# Exploring an antibody Fv against a bacterial PadR-domain protein

The target is a bacterial transcription regulator PadR N-terminal domain-containing protein.

Target sequence: MTQRHGFIGEFEQMVLLAVLQLGTAAYGPDISDELEQKANRRVSRGALYSSLDRLKHKGFLRWEIEGATSERGGHPKRRFEVTPAGLKALRAAHQALANLTAGLEEVLG

Starting Fv, numbered sequentially along each chain: VH: EVQLQQSGAELVKPGASVKLSCTASGFTADFTYLHWVKQRPEKGLEWIGRILPELGLTKYDPKFQDKATITADTSSNTAYLQLSSLTSEDTAVYYCAGSDFDRLTYWGQGTTLTVSS VL: DIQMTQSPASLSASVGETVTITCRASGNIRGFLAWYQQKQGKSPQLLVYNAANLADGVPSRFSGSGSGTQYSLKINSLQPEDFGSYYCQHHYNDFRTFGGGTKLEIK

Predicted complex (target, then binder):
């Protein structure tokens, strides 16, 4: 039995972090670009949107529909934001990783 | 409904430091970031910076980078603005605001800071 | 960082008139612009976000428009409760720079 809303996988952590880095401009294509540029992680569009939908279902993301404008490409788009529950899950994962990496700076660089 | 309650007015001397507070109640899960905004009568609204309380991540407008320090205590739902090396230019009303999708949706009542010898 | 130039600095108008306030960004902000109203003695309140979306509870006589670097707030059929100060603010990047504000005085 998976723990509801309490645990996030490594890729889910990266997606949440990419959304946080993008701030206002957290649309799917920009999240994809952020993952590639910052984490060297290429992901198909289908895989990304599947992960975004799962994160929303878990309560770690939310989104709103923004109406089309000439500035944003002419179609309504989902804009994503990390929820407080997602932040708590991400903080727990970050702390667990920090605890496990303490004292390993010479190994990890 | 989200409520942001700010600490009371402060009268401080030049050169001192001050720490202002902003406590969220109600539906605090409705916003992710907390911002601080300065308002002098002759200058309008100035954005100081923001904090992501759950992770302690901050961003500042460059002109406040060496003046302001924003912190948060998630256990008390309280954010703080510390202002250092106070001068008369720091005399202002300071607002805290909670953002919803990057716009400032929830506002505190403001704290008046007067810097006077 | 992107600077916001708001005009006019002050404006007088009569109840029932239509007024327009403009805001220019020093770089393309892609429609990520908000408008705030501040009545005398009160905290600011969000009116418009993403250039044209009305915040909850804002009367339909308010409308925002614009793209790129040029944005405006229009108030149709001005009411006595509309006087106060108006501020634009971009929310495009990590910063949240305000315009200089417009004082709207009712004649």
């Amino acid at each position: 039995m998976t723990q509801r809303h309490g645990f996030i996988g490594e890729f889910e952590q990266m997606v949440l972090l990419a959304v946080l880095q993008l701030g206002t401009a957290a649309y799917g294509p920009d999240i994809s670009d952020e993952l590639e540029q910052k984490a060297n992680r290429r992901v198909s569009r289908g895989a990304l949107y599947s992960s975004l939908d799962r994160l929303k279902h878990k309560g770690f993301l939310r989104w709103e529909i923004e109406g089309a404008t000439s500035e944003r490409g002419g179609h309504p788009k989902r804009r994503f934001e990390v929820t407080p529950a997602g932040l708590k899950a991400l903080r727990a994962a970050h702390q667990a990783l920090a605890n496990l990496t303490a004292g390993l700076e010479e190994v990890l660089g | 409904e989200v409520q942001l309650q700010q600490s009371g007015a402060e009268l401080v001397k030049p050169g001192a430091s001050v720490k202002l507070s902003c406590t969220a109640s109600g539906f605090t899960a409705d916003f992710t970031y907390l911002h601080w905004v300065k308002q002098r009568p002759e200058k309008g609204l100035e954005w100081i910076g923001r904090i992501l309380p759950e992770l302690g991540l901050t961003k500042y407008d460059p002109k406040f980078q060496d003046k302001a320090t924003i912190t948060a205590d998630t256990s008390s739902n309280t954010a703080y603005l510390q202002l250092s090396s106070l001068t008369s230019e720091d005399t202002a009303v300071y607002y805290c605001a909670g953002s919803d999708f990057d716009r400032l949706t929830y506002w505190g009542q403001g704290t008046t800071l007067t810097v006077s010898s | 960082d992107i600077q916001m130039t708001q005009s006019p600095a002050s404006l007088s108008a009569s109840v029932g008139e239509t007024v327009t306030i403009t805001c220019r960004a020093s770089g393309n902000i892609r429609g990520f612009l908000a408008w705030y109203q501040q009545k005398q003695g009160k905290s600011p309140q969000l009116l418009v976000y993403n250039a044209a979306n009305l915040a909850d509870g804002v009367p339909s006589r308010f409308s925002g428009s614009g793209s790129g670097t040029q944005y405006s707030l229009k108030i149709n059929s001005l009411q006595p409760e509309d006087f106060g100060s108006y501020y634009c603010q971009h929310h495009y990047n990590d910063f949240r720079t305000f315009g200089g504000g417009t004082k709207l005085e009712i004649k």

All structures, and all verdicts on whether a change helps, harms or preserves binding, are computed rather than measured.

## 1. Heavy-chain F101L

With heavy-chain F101L in place, predicted binding is far weaker than for the starting design. In CDR-H3, F101 lies against target R62, W63, E64 and E81 and makes a backbone hydrogen bond to E81. The mutant cannot be placed reliably on the target, but leucine plausibly covers this patch less well than a broad, flat ring. Phenylalanine stays.

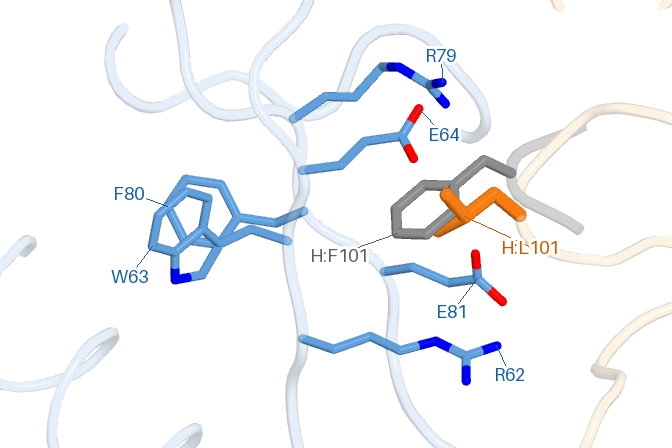
Heavy-chain F101L, with the old side chain in gray, the new one in orange, and target R62, W63, E64, R79, F80 and E81 in blue. The close-ups each come from a single predicted structure, whose polar contacts are dashed; the text goes by what most predictions agree on, which may be fewer bonds.

## 2. Heavy-chain F31R/L52R/F101L, light-chain N93S

This mutant is predicted to bind less avidly than the starting design and is dropped. Heavy-chain F31 and light-chain N93 only graze the target, whereas heavy-chain L52 in CDR-H2 rests on target L20 and L87. Arginine seems ill suited to those leucines, and the CDR-H3 ring is gone again, but with no dependable model the blame cannot be divided.

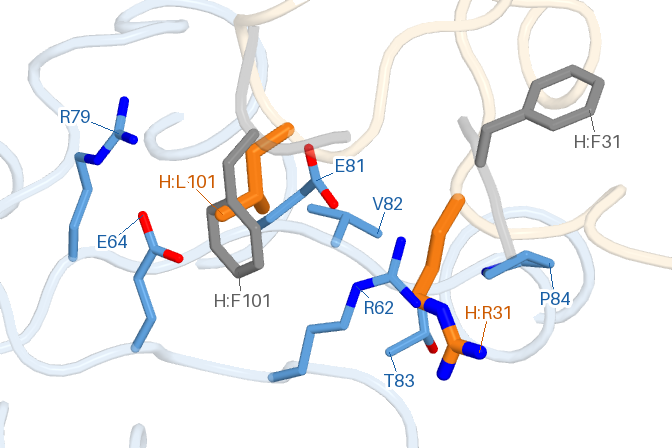
Heavy-chain F101L and F31R, overlaid on the earlier pose, near target R62, E64, E81 and P84.

## 3. Heavy-chain Y33V/D102V, light-chain R30D/F32W

Engineered into the starting design, these replacements greatly loosen predicted binding and are discarded. Originally, heavy-chain D102 in CDR-H3 forms a salt bridge with target R79, and heavy-chain Y33 brushes target L20. In CDR-L1, light-chain R30 makes a backbone hydrogen bond to target R72, and light-chain F32 leans on target T24, R72 and R79. Altered charge or added bulk could be responsible, but the new contacts are unknown.

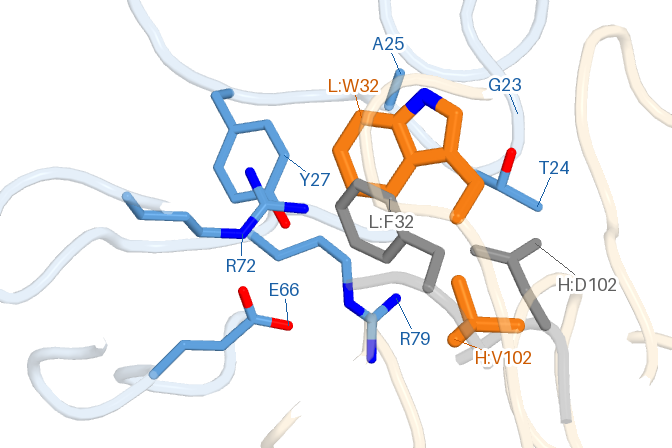
Light-chain F32W and heavy-chain D102V among target T24, Y27, R72 and R79.

## 4. Heavy-chain D102T, light-chain F32H

Computed affinity following this pair turns out essentially unchanged. Threonine gives up the salt bridge to target R79, histidine only skims target T24, Y27 and E66, and light-chain R30 loses its bond to target R72. The original contacts thus appear dispensable in this combination. With nothing gained, the starting design stays.

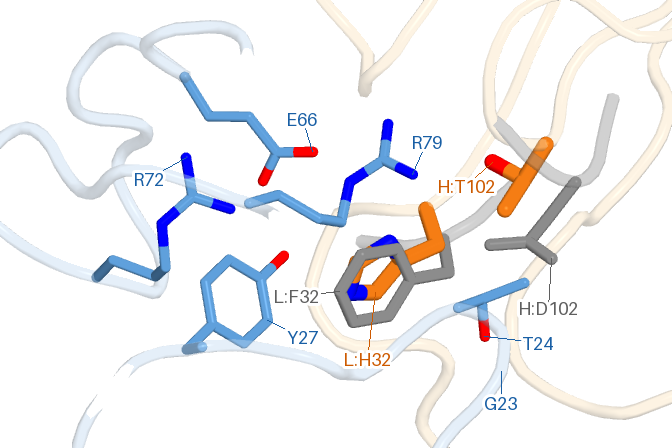
Light-chain F32H and heavy-chain D102T beside target T24, Y27, E66 and R79.

## 5. Heavy-chain E54D/F101L

Mutant E54D/F101L is predicted to be affinity-lowering and is set aside. Heavy-chain E54 in CDR-H2 touches target L87 and pairs with target R91; aspartate keeps the charge but shortens the reach. The loss is smaller than with F101L alone, and no trustworthy structure is available to explain why.

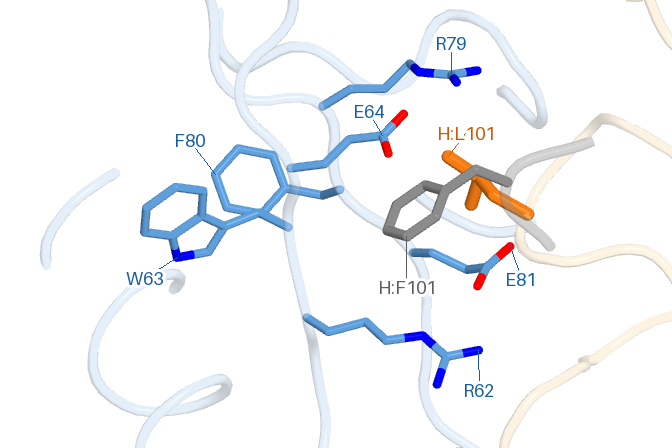
Heavy-chain F101L, overlaid on the earlier pose, with target R62, W63, E64 and E81.

## 6. Heavy-chain L55E/D102S, light-chain N50R/R96W

Here four replacements are examined together. Predicted binding is sharply diminished, so none is kept. Heavy-chain L55 and light-chain R96 start with only glancing contacts, while light-chain N50 in CDR-L2 hydrogen-bonds to target E66. The mutant's placement is uncertain, but adding arginine while removing the acidic partner of target R79 may leave too much positive charge in one area.

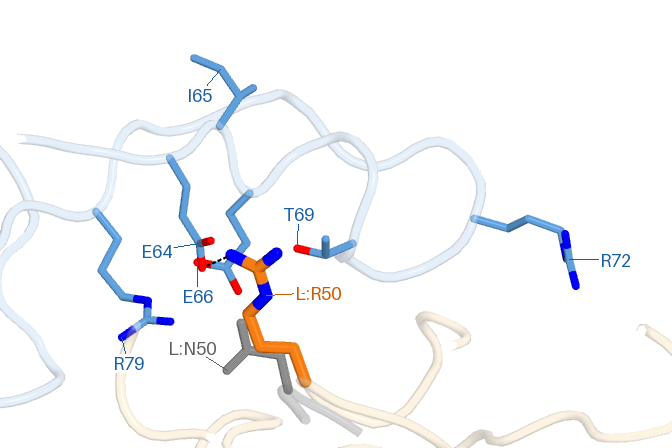
Light-chain N50R near target E64, E66, R72 and R79.

## 7. Heavy-chain R103Y

With heavy-chain R103Y in place, modelled binding is far weaker than for the starting design. This CDR-H3 arginine forms a salt bridge with target E64, despite sitting near the like-charged target R79. No clear binding position emerges with tyrosine, which is neutral and cannot replace the bridge. The pairing apparently outweighs the repulsion, and arginine stays.

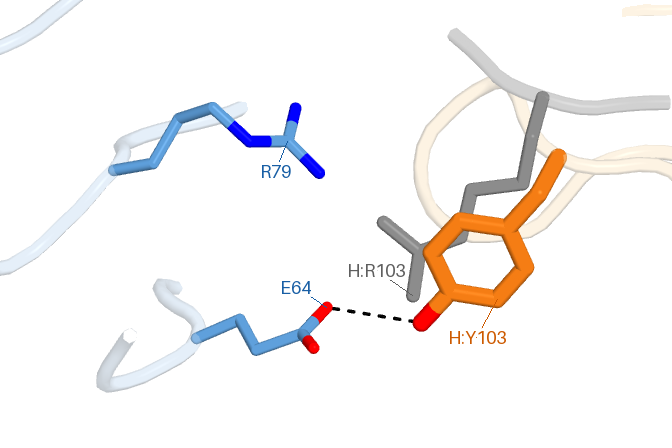
Heavy-chain R103Y with target E64 and R79.

## 8. Heavy-chain D102S, light-chain H91I

This mutant is expected to bind about as well as the starting design and is not adopted. Serine loses the salt bridge to target R79, while isoleucine in CDR-L3 grazes target T24 much as histidine does. Light-chain R30 releases target R72, but heavy-chain E54 gains a salt bridge to target K88 and heavy-chain L55 settles onto target L87. These gains may offset the losses.

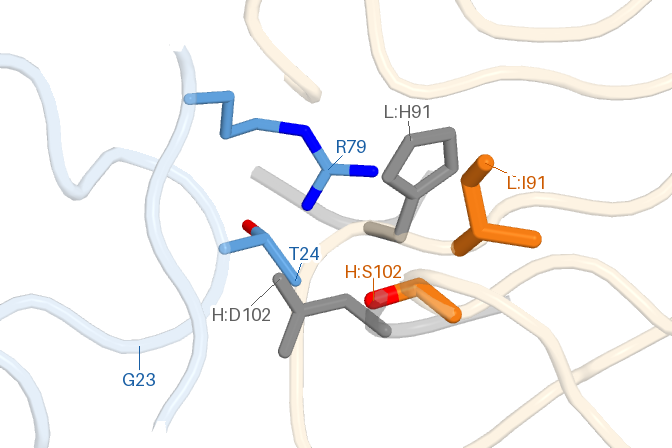
Heavy-chain D102S and light-chain H91I beside target G23, T24 and R79.

## 9. Heavy-chain E54I/L55Q, light-chain R30L/D94L

Built into the starting design, this set is predicted to loosen binding greatly and is rejected. It removes the salt bridge from heavy-chain E54 to target R91 and puts a polar glutamine near target L20 and L90. It also replaces light-chain R30, a partner of target R72, and light-chain D94, which has no stable contact. Without a credible pose, no single cause stands out.

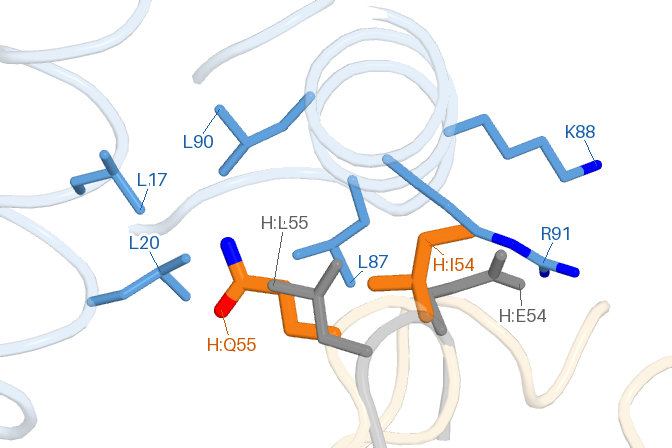
Heavy-chain E54I/L55Q, overlaid on the earlier pose, near target L20, L87, L90 and R91.

## 10. Heavy-chain L52Y, light-chain N50D

Predicted affinity following these two replacements turns out lower, and neither is retained. Tyrosine may be too bulky where heavy-chain L52 meets target L20 and L87. Aspartate, meanwhile, turns a neutral hydrogen-bond partner of target E66 into a like charge. Either could contribute, though the mutant's geometry is unresolved.

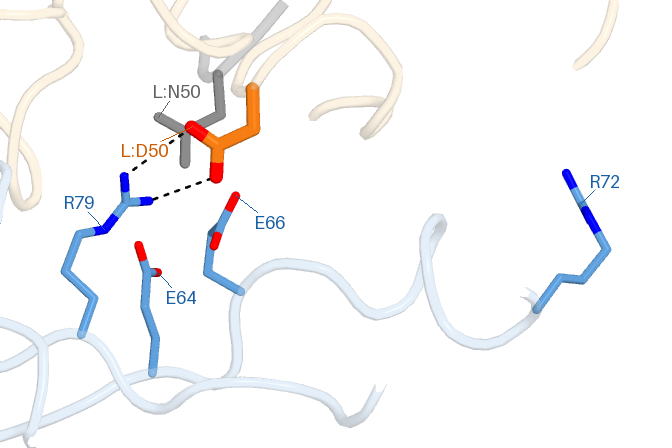
Light-chain N50D among target E64, E66, R72 and R79.

## 11. Heavy-chain A29I

Mutant A29I is computed to be strongly affinity-lowering. Heavy-chain A29 in CDR-H1 sits against target P84. The mutant has no well-defined placement, but a snug site for a methyl group may simply lack room for branched isoleucine. Alanine stays.

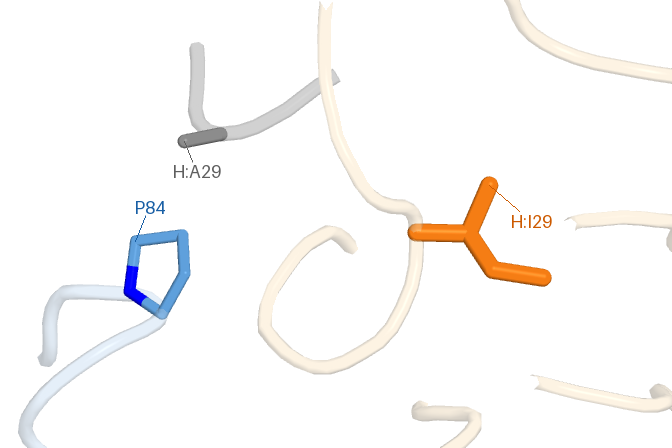
Heavy-chain A29I, overlaid on the earlier pose, beside target P84.

## 12. Heavy-chain D102T/R103H

Here heavy-chain D102T/R103H is examined. Expected binding is greatly diminished, and the pair is dropped. The side chains that bridge to target R79 and E64 are both removed, and no reliable complex results. Since D102T is tolerated in mutant 4 and R103Y is damaging alone, losing the arginine is the likelier cause.

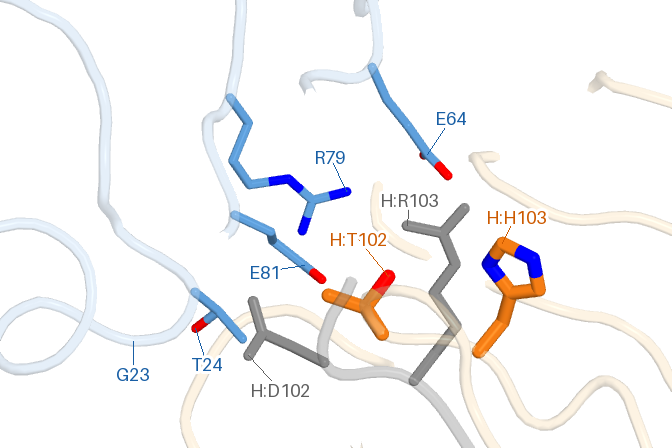
Heavy-chain D102T/R103H with target T24, E64, R79 and E81.

## 13. Heavy-chain L52I

With heavy-chain L52I in place, predicted binding is stronger than for the starting design. Leucine presses on target L20 and L87, whereas isoleucine merely brushes L87. Elsewhere, heavy-chain D30, L55 and F101 gain packing against target P84, L87 and F80, respectively, while light-chain R30 loses its bond to target R72.

Isoleucine remains hydrophobic but branches closer to the backbone, which may let the surrounding loops seat better. This mutant becomes the best design so far.

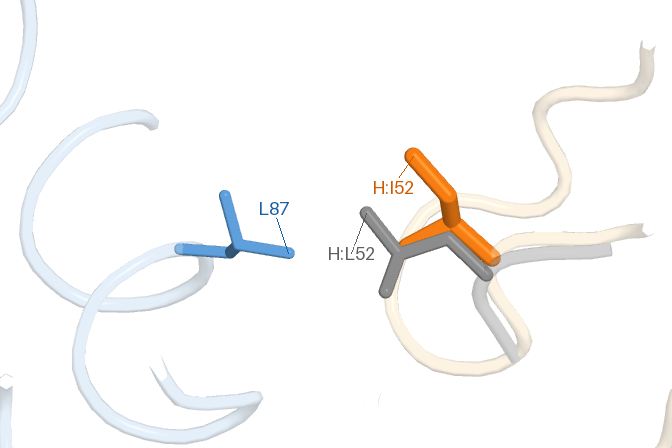
Heavy-chain L52I beside target L87, with the old binder overlaid on the new pose.

## 14. Heavy-chain D102N

The D102N mutant is predicted to bind less avidly than the best design so far, so aspartate stays. Asparagine still meets target T24 but cannot form the salt bridge to target R79. Heavy-chain T32 loses a hydrogen bond to target R62 and heavy-chain F101 leaves target F80, although light-chain R30 regains target R72.

Threonine and serine are tolerated here in mutants 4 and 8, so the value of the charge probably depends on the surrounding residues.

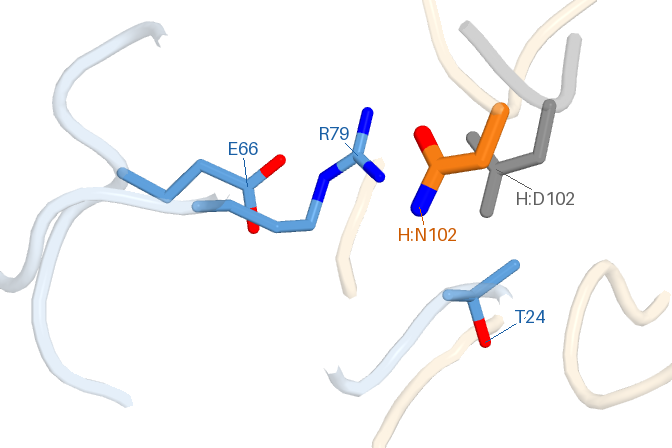
Heavy-chain D102N near target T24, E66 and R79.

## 15. Light-chain F32L/Y92L

Engineered into the best design so far, light-chain F32L/Y92L tightens predicted binding and is carried forward. Beforehand, F32 in CDR-L1 rests on target T24, A25 and Y27, and Y92 in CDR-L3 makes a backbone hydrogen bond to target T24. Neither leucine holds a lasting contact.

Instead, heavy-chain T32 and F101 gain packing on target E81 and R79, respectively, and heavy-chain E54 shifts from target P84 to L87. Trimming the two rings may let the heavy chain fit more closely, though their separate effects are unknown.

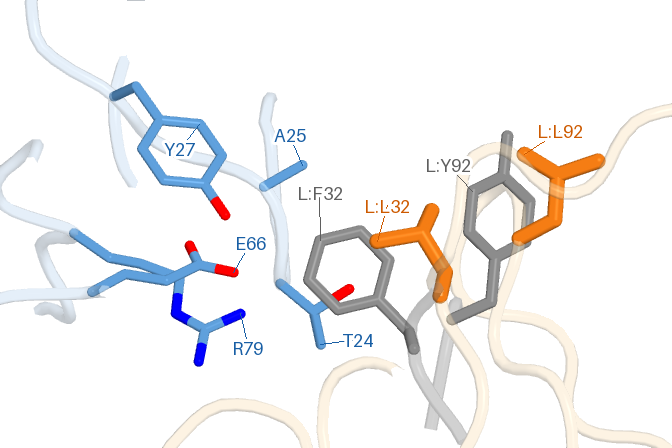
Light-chain F32L/Y92L with target T24, A25, Y27, E66 and R79.

## 16. Heavy-chain T28E/D30E/E54I, light-chain G31N

Computed affinity following these replacements turns out higher than for the best design so far, and all four are kept. Heavy-chain D30E in CDR-H1 trades a salt bridge and backbone hydrogen bond with target R62 for a salt bridge with target K88, still touching P84. Target R62 now pairs with heavy-chain D100.

Heavy-chain E54I sacrifices the salt bridge to target R91 but keeps the backbone hydrogen bond, and lies against target P84, L87 and K88, whose hydrocarbon surfaces should suit isoleucine. The other two positions make no persistent contact before or after. No replacement can be credited alone, and E54I also occurs in the poorly performing mutant 9.

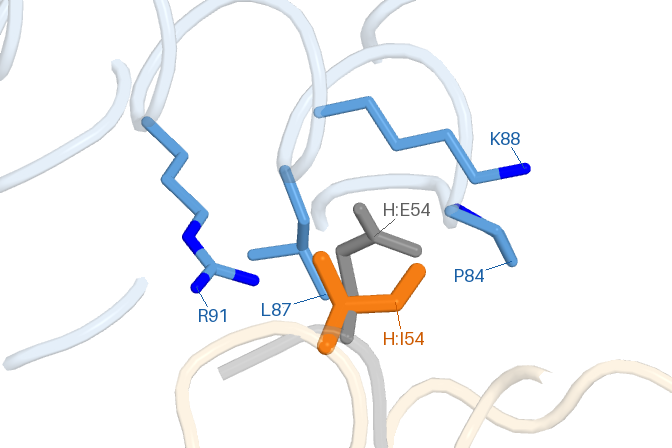
Heavy-chain E54I among target P84, L87, K88 and R91.

## The resulting design and what the target wants

The best design overall is mutant 16, carrying heavy-chain T28E/D30E/L52I/E54I and light-chain G31N/F32L/Y92L. It is predicted to bind far better than the start, with moderate confidence in the modelled interface.

Final sequence: VH: EVQLQQSGAELVKPGASVKLSCTASGFEAEFTYLHWVKQRPEKGLEWIGRIIPILGLTKYDPKFQDKATITADTSSNTAYLQLSSLTSEDTAVYYCAGSDFDRLTYWGQGTTLTVSS VL: DIQMTQSPASLSASVGETVTITCRASGNIRNLLAWYQQKQGKSPQLLVYNAANLADGVPSRFSGSGSGTQYSLKINSLQPEDFGSYYCQHHLNDFRTFGGGTKLEIK

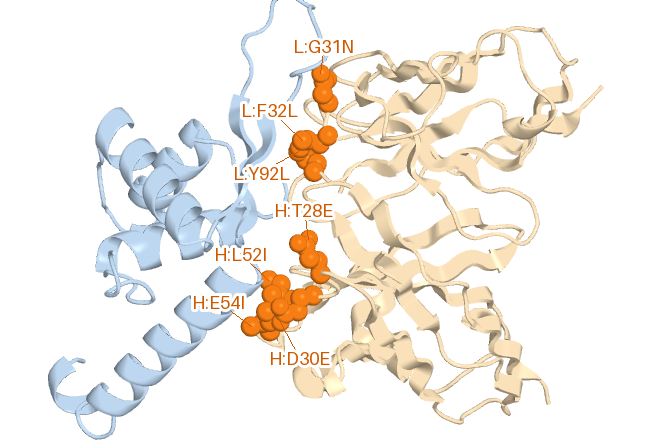
The whole final complex, with the target in pale blue, the binder in pale orange and side chains that differ from the start as orange spheres.

The predictions favor an interface led by the heavy chain. Against the target's strands, they favor an aromatic ring at heavy-chain 101, covering target R62 to E64 and R79 to E81. Complementary charges flank it: heavy-chain D100, D102 and R103 pair with target R62, R79 and E64, respectively.

Along the target's helix, they favor aliphatic side chains at heavy-chain 52, 54 and 55 around target L87, with heavy-chain E30 reaching target K88. Heavy-chain T32 adds a hydrogen bond to the backbone of target V82. The light chain plays a smaller part: its polar N50 and H91 hydrogen-bond to target R79 and T24, respectively, and leucines are preferred as a pair over the rings at its positions 32 and 92.

The predictions argue against replacing heavy-chain F101 or R103, enlarging heavy-chain A29, or introducing heavy-chain D102N. More tentatively, since these appear only in combinations, they disfavor bulky or charged residues at heavy-chain 52 and either charge at light-chain 50.